# A nanobody against a DUF4924 domain-containing protein

The target, a DUF4924 domain-containing protein from Cyclobacteriaceae: MKAIAEKKKSQNIAEYIIYMYQMEDLIRAYDFNLDEIRQFVISHYPISDTEKEETAKWFEELKNQMIEQEIQKEGHLADIQMIVDNLAKMHWDLLKTDKAYFETYNTAKPFVIDMILEAGDKSVGHEIQVCLNSIYGLLLAKLKGREIPKGYTEATEAFGNVLSYLSFAHANQE

The starting binder, a nanobody (VHH): DVQLQASGGGSVQAGGSLRLSCVASQNDVFKNIAGWYRQVPGSQRERVALIVNGKTHYAGSVEGRFTISRDNAKNSIYLQMNNLKPEDSAVYYCRAFLNQNYWGQGTQVTVSS

Computed backbone of the complex, before any changes:
């Protein structure tokens, strides 16, 4: 829903990224069929007909960008990836300039290393992408009713603290 | 809708003490990241104290003199300010970040020589 995405972007940048990951996968789940998205998703939103039409147009724009960027099967919108990469730049700066962030990341760092090693030859991107992928993976597992290994709970709590701090720091610029 | 109400500011002589309070209108607002900031007119707002992951952090200029604390039962955070100096004069703002950013309206602290 466009209004939710805009609100999250202004208030909590990590939640915005996760919400947009969900929108990308929603579009994939409906095979890029806007008529089905309109019928089975947008029609159930508790919003006005004008807002539903704006949301439908917004989904059409996202769908067209995903096709143009050739991410129909996997990957992320370029604008979203730019925001993720900018959070990584903030992360590297805060590691040098913010003791509270440094201590927050140090709790997560061993788990980031474990995730990189577990990925083997797969490219997983920078450490903030690792945090986001793990948190999104946890969300998907919970939505599917899958059991979460106990060791993952500690890791995802640490990753959540990193992302929450970056959102906090990002909101400070407002 | 969450509101933060800061209070406890005032005028004090150098070497004196003040205790600032910030009350949230809802439960659990301060459970994630909470802090105090200050601003002198014409300058950027600066971080004074922060609670994150159960740990406290302070600006170097106030360390040893200021103490941030949290009382979850009262939905409040506090800033105990001891050995106040003229350079501590500012508007003090409380802040919380839970799922979004919240700011208090500010409380003026004035320290006379």
């Amino acid at each position: 829903m466009k209004a939710i995405a805009e609100k999250k972007k202004s208030q909590n940048i990590a939640e915005y990224i996760i919400y947009m990951y969900q929108m990308e996968d929603l579009i994939r789940a409906y095979d890029f069929n806007l008529d089905e998205i309109r019928q089975f998703v947008i029609s159930h939103y508790p919003i006005s007909d004008t807002e539903k039409e704006e949301t439908a147009k917004w989904f059409e724009e996202l769908k067209n960008q995903m096709i143009e960027q050739e991410i129909q099967k996997e990957g992320h919108l370029a604008d979203i990836q730019m925001i993720v990469d900018n959070l990584a730049k903030m992360h590297w700066d805060l590691l040098k300039t913010d003791k509270a962030y440094f201590e927050t990341y140090n709790t997560a760092k061993p788990f980031v290393i474990d995730m990189i090693l577990e990925a083997g030859d797969k490219s997983v991107g920078h450490e903030i992408q690792v945090c986001l992928n793990s948190i999104y993976g946890l969300l998907l597992a919970k939505l599917k009713g899958r059991e979460i290994p106990k060791g993952y709970t500690e890791a995802t709590e640490a990753f959540g603290n990193v992302l929450s701090y970056l959102s906090f720091a990002h909101a400070n610029q407002e | 809708d969450v509101q933060l109400q800061a209070s406890g500011g005032g005028s004090v002589q150098a070497g004196g003490s003040l205790r600032l309070s910030c009350v949230a209108s809802q439960n659990d607002v301060f459970k994630n990241i909470a802090g105090w900031y200050r601003q002198v007119p014409g300058s950027q707002r600066e971080r004074v104290a922060l609670i994150v992951n159960g740990k406290t952090h302070y600006a170097g200029s106030v360390e040893g003199r200021f103490t941030i604390s949290r009382d979850n039962a009262k939905n409040s955070i506090y800033l105990q300010m001891n050995n106040l100096k003229p350079e501590d004069s500012a508007v003090y703002y409380c802040r919380a970040f839970l799922n979004q950013n919240y700011w208090g309206q500010g409380t003026q602290v004035t320290v006379s020589s």

The site was mostly helical. The target's Tyr165 and Phe168 formed an aromatic patch, covered by the binder's Ile33 (CDR1), Leu50 and Val52 (CDR2), and Arg95 and Phe97 (CDR3). The binder also reached the target's Gln11, Asn12 and the stretch from Asp98 to Thr104. Numbering runs sequentially along each chain and follows no antibody scheme.

All structures and outcomes here were computed from predicted interfaces, and none was measured. Each step was built on and compared with the reference, the best design up to that point.

## Around the aromatic patch

The first change, I33W, was predicted to weaken binding greatly. The binder's Ile33 had rested against the target's Tyr165 and Phe168, and with tryptophan there the complex could not be modelled reliably. The indole was probably too large for the space beside the two rings. The starting design remained the reference.

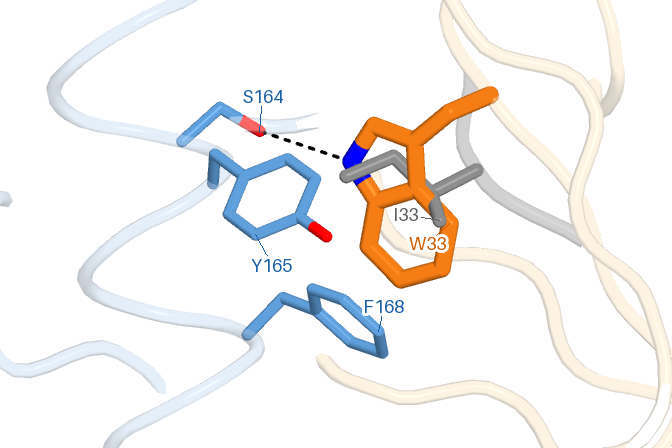
I33W beside the target's Ser164, Tyr165 and Phe168, with the old side chain gray, the new one orange and target residues blue. Each close-up shows one of several predicted models, with close polar atoms joined by dashes; the text counts only contacts that most of the models share.

The next step paired I33M with F97Y and was predicted to be severely damaging. Both original residues had touched the target's Phe168, with Phe97 also covering Ser167 and Ala171, but the variant had no dependable placement. Methionine's flexibility or tyrosine's added hydroxyl could have disturbed the fit. Neither was kept.

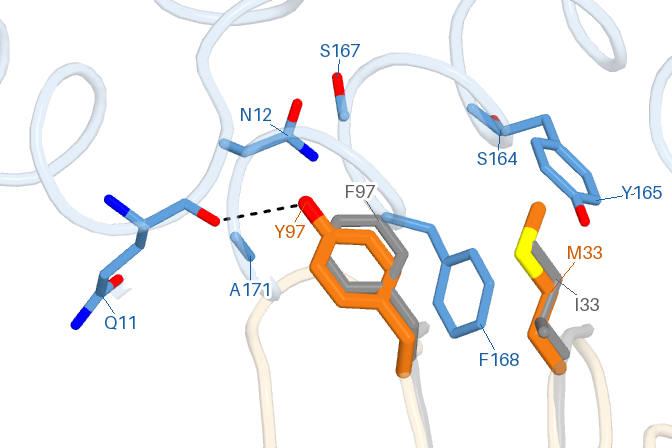
F97Y and I33M near the target's Tyr165, Ser167, Phe168 and Ala171.

With N32L and L50V, predicted binding fell sharply, and the pair was dropped. Leucine could not reproduce the hydrogen bond from the binder's Asn32 to the target's Ser164, while the shorter valine lost Leu50's hold on Tyr165 and Phe168. Elsewhere in the binder, Asn53 lost its hydrogen bond to Thr104 and Phe97 its contact with Ala171. Either change could have been responsible.

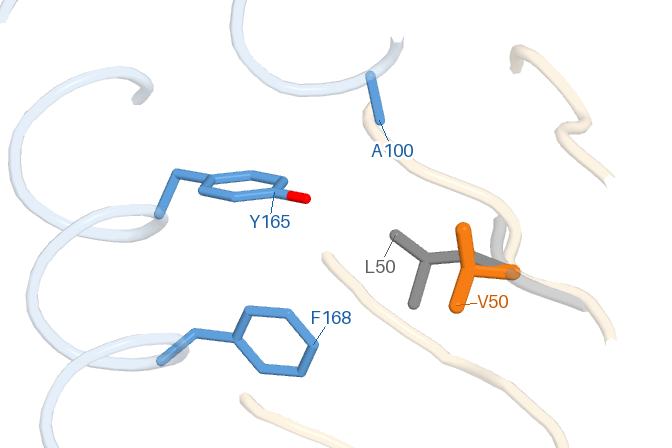
L50V with the target's Ala100, Tyr165 and Phe168.

## The CDR3 and CDR2 contacts

L98A with N99L was predicted to be very damaging and was discarded. The binder's Leu98 had made no lasting target contact, and Leu99 retained the backbone hydrogen bond to the target's Asn12. The losses lay farther off: hydrogen bonds to the target's Ser164 and Thr104, and Leu50's contact with Tyr165. Local contacts did not explain this, though a reshaped CDR3 might have shifted the binder.

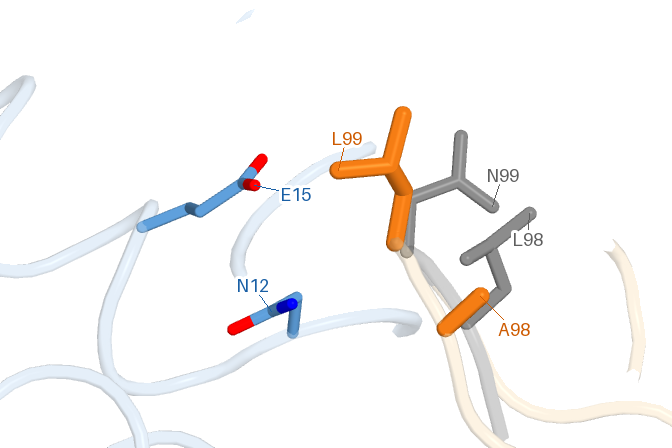
N99L and L98A with the target's Asn12 and Glu15.

Combining L50Y and F97V was predicted to weaken binding severely, so the reference stood. Two binder side chains that had lain against the target's Phe168 were altered, one enlarged and one shortened, and no convincing complex emerged. Crowding at position 50 and a gap at 97 were both plausible.

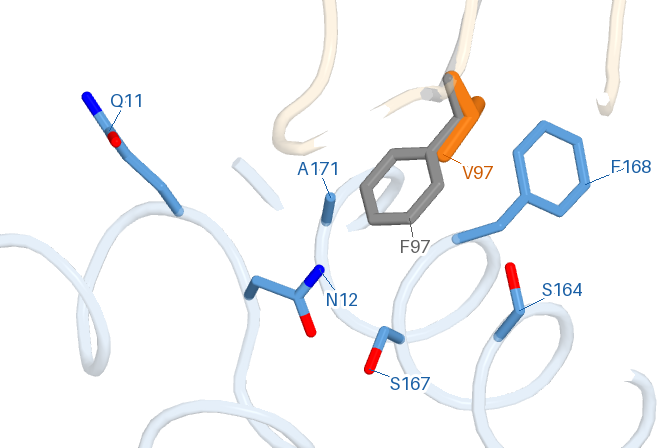
F97V laid onto the reference pose, near the target's Ser167, Phe168 and Ala171.

V52I and K55N together were predicted to do heavy damage and were not kept. The binder's Ile52 still met the target's Tyr165, and Lys55 had only grazed Glu103. However, the binder's Ile33 lost Tyr165, and Asn53 lost its hydrogen bond to Thor104. One extra carbon may have displaced neighbours around the ring, although a role for the lysine could not be excluded.

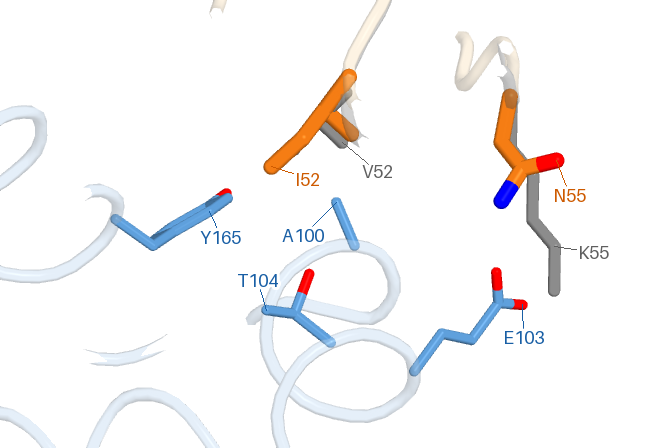
V52I and K55N with the target's Ala100, Glu103, Thor104 and Tyr165.

F97V alone was predicted to weaken binding greatly. The binder's phenyl ring had spanned the target's Ser167, Phe168 and Ala171, whereas the valine variant could not be placed with confidence. A short branched side chain probably could not cover that surface. This change, also discarded, was enough to account for the earlier result with L50Y, leaving that tyrosine's own effect unknown.

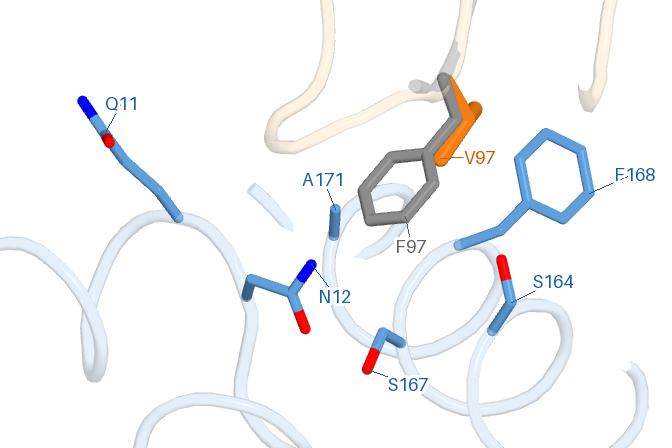
F97V overlaid on the reference pose, with the target's Ser164, Ser167, Phe168 and Ala171.

For I33T with F97L, the prediction was much weaker binding, and the reference was unchanged. The original packing around the target's Tyr165 and Phe168 gave way to an uncertain binding mode. Threonine brought a hydroxyl into a nonpolar contact and leucine lacked a flat ring, so either might have spoiled the fit.

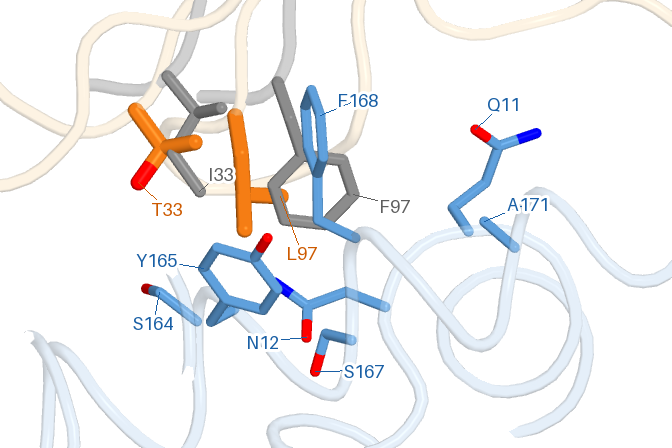
F97L and I33T beside the target's Tyr165, Ser167, Phe168 and Ala171.

## The flanks at Glu103 and Asn172

H57Y with N99K was predicted to strengthen binding. The binder's His57 had touched only the target's Ala100, but Tyr57 lay across the target's Lys99, Ala100 and Glu103 and hydrogen-bonded to Glu103. The binder's own new Lys99 simply kept the backbone bond to Asn12. The broader ring contact was thus the likelier source of the gain, though it was not isolated. Despite losing the Asn53 bond to Thr104 and the Phe97 contact with Ala171, this variant became the reference.

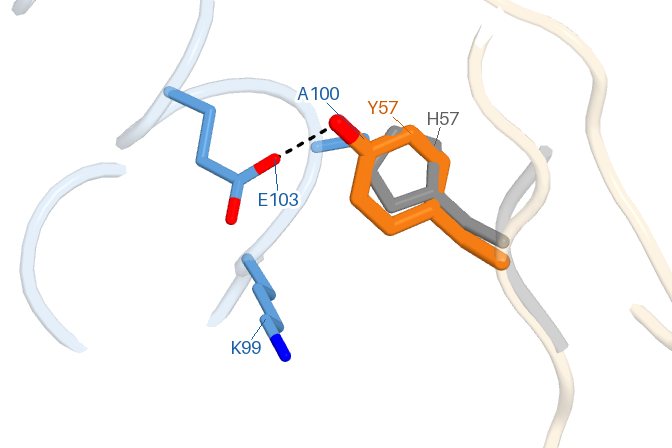
H57Y with the target's Lys99, Ala100 and Glu103.

R95N was predicted to be advantageous and was carried forward. The binder's arginine had packed against the target's Phe168 and Asn172, hydrogen-bonding to Asn172 and to the Phe168 backbone. Asparagine kept only the bond to Asn172, but the binder's Asn101 now bonded to that residue too. Removing a long charged side chain may have let the neutral amides settle together, even though position 95 itself touched less of the target.

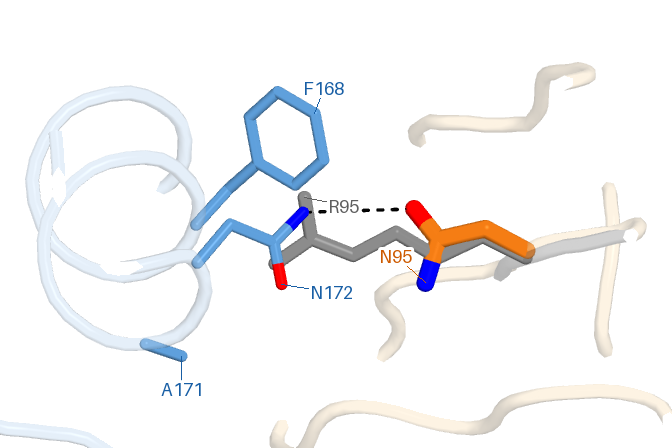
R95N with the target's Phe168, Ala171 and Asn172.

## The patch and its rim

V52M plus N95G was predicted to be highly damaging and was set aside. The binder's Val52 had contacted the target's Tyr165, and Asn95 had bonded to Asn172; the variant yielded no trustworthy complex. Methionine may have crowded the patch, or glycine may have loosened the base of CDR3.

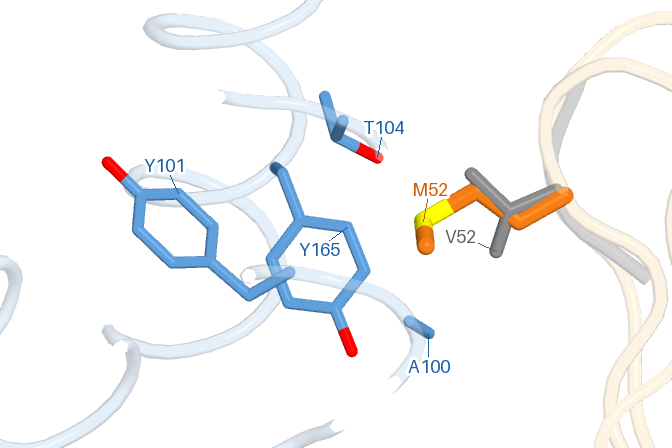
V52M laid onto the reference pose, with the target's Ala100, Tyr101, Thr104 and Tyr165.

N32T with Y57F was predicted to be tolerated, without displacing the reference. The binder's Thr32 gave up the hydrogen bond to the target's Ser164. Phe57 lost the bond to Glu103 but still covered the target's Lys99, Ala100 and Glu103. This suggested that both bonds were dispensable and that the ring at 57 mattered more than its hydroxyl.

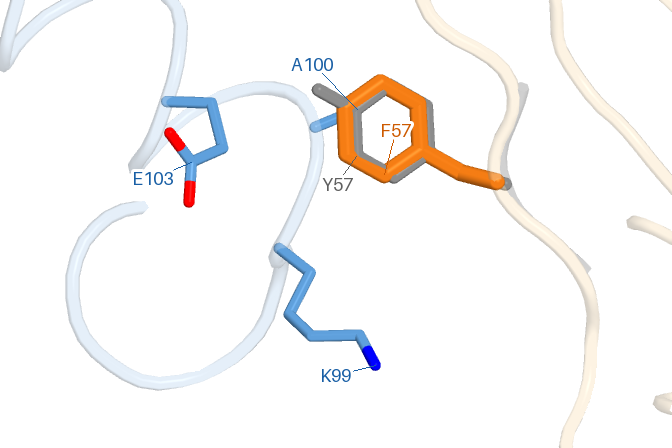
Y57F beside the target's Lys99, Ala100 and Glu103.

A large loss of binding was predicted for I33V with F97S, and neither was retained. Both changes shortened binder side chains that had met the target's Phe168, and the nanobody's position became uncertain. Given the F97V result, losing the ring was a likely cause, and valine at 33 could not be judged separately.

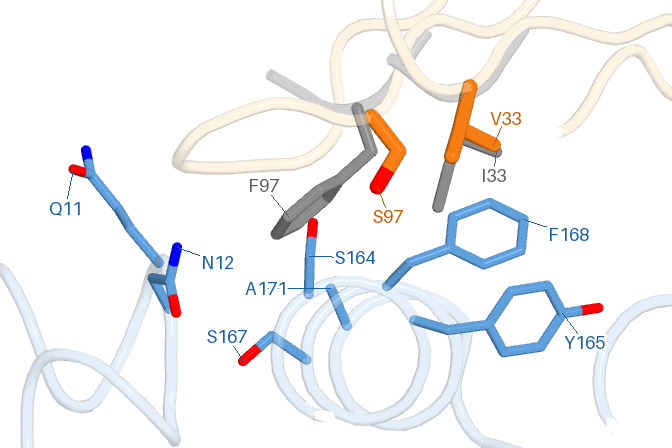
F97S and I33V overlaid on the reference pose, near the target's Tyr165, Ser167 and Phe168.

N53Y with N101I left predicted binding about level, so the reference stayed. Where the binder's Asn53 had only brushed the target's Thr104 and Asn161, tyrosine packed against both and hydrogen-bonded to the Asn161 backbone. The binder's Ile101 traded a hydrogen bond for wider contact over Phe168, Ala171 and Asn172, while Val52 gained Ala100 and Phe97 gained Ser164. These gains were apparently offset, as Asn32 and Asn95 lost their hydrogen bonds and Leu50 left Tyr165.

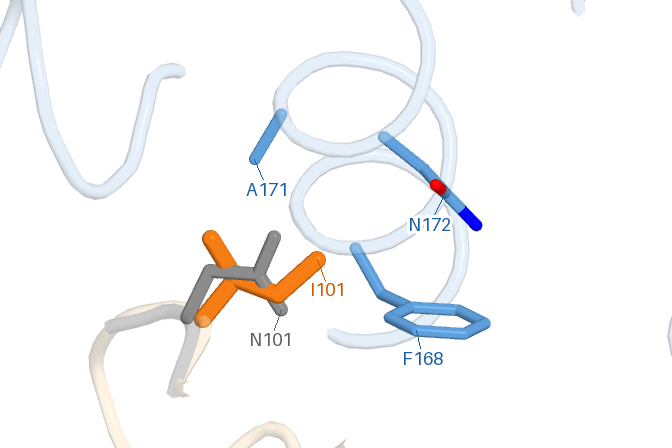
N101I with the target's Phe168, Ala171 and Asn172.

The binder change K99S was predicted to be neutral and was not adopted. Serine kept the hydrogen bond to the target's Asn12, as expected for a backbone contact. The Asn53 bond to Thr104 and the Phe97 contact with Ala171 returned without clear benefit. Lysine's charge therefore seemed unimportant, supporting H57Y as the source of the earlier gain.

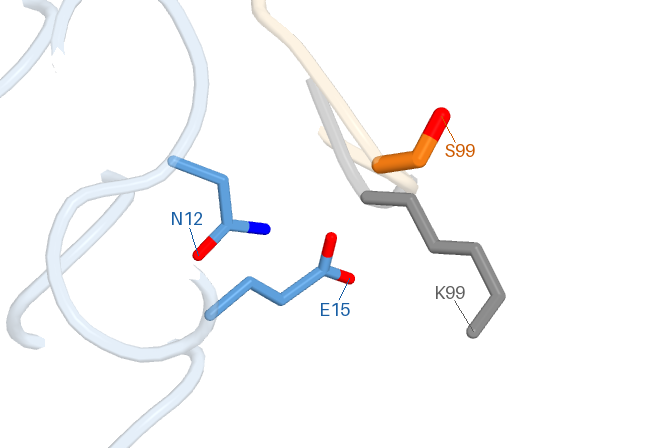
K99S with the target's Asn12 and Glu15.

## The whole interface

The best design carried H57Y, R95N and N99K. Its interface was modelled with confidence, and it was predicted to bind far more strongly than the start.

Its sequence: DVQLQASGGGSVQAGGSLRLSCVASQNDVFKNIAGWYRQVPGSQRERVALIVNGKTYYAGSVEGRFTISRDNAKNSIYLQMNNLKPEDSAVYYCNAFLKQNYWGQGTQVTVSS

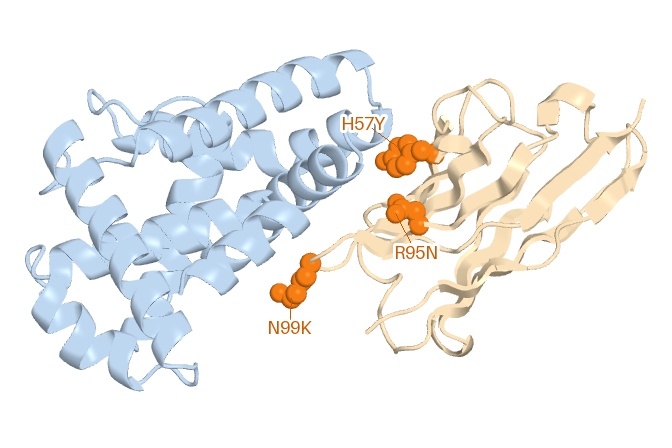
The final complex, with the target pale blue, the binder pale orange and the side chains that differ from the start as orange spheres.

The predictions favored a closely fitted nonpolar surface over the target's Tyr165 and Phe168, supplied by the binder's Ile33, Leu50, Val52 and Phe97. Every step that altered one of these fared far worse, although only I33W and F97V were tested alone. The clearest things to avoid were therefore a bulky side chain at 33 and a small one at 97.

Around that core, the predictions favored an aromatic ring at binder position 57, either tyrosine or phenylalanine, and asparagine over arginine at 95, facing the target's Asn172. Binder positions 32, 53, 99 and 101 accepted some alternatives. The best design also had salt bridges from its Arg47 and Lys55 to the target's Asp98 and Glu103 respectively, and a hydrogen bond from its Gln100 to Gln11, none of them tested separately. Overall, the predictions favored preserving the packing on the aromatic patch while adjusting the side chains on its flanks.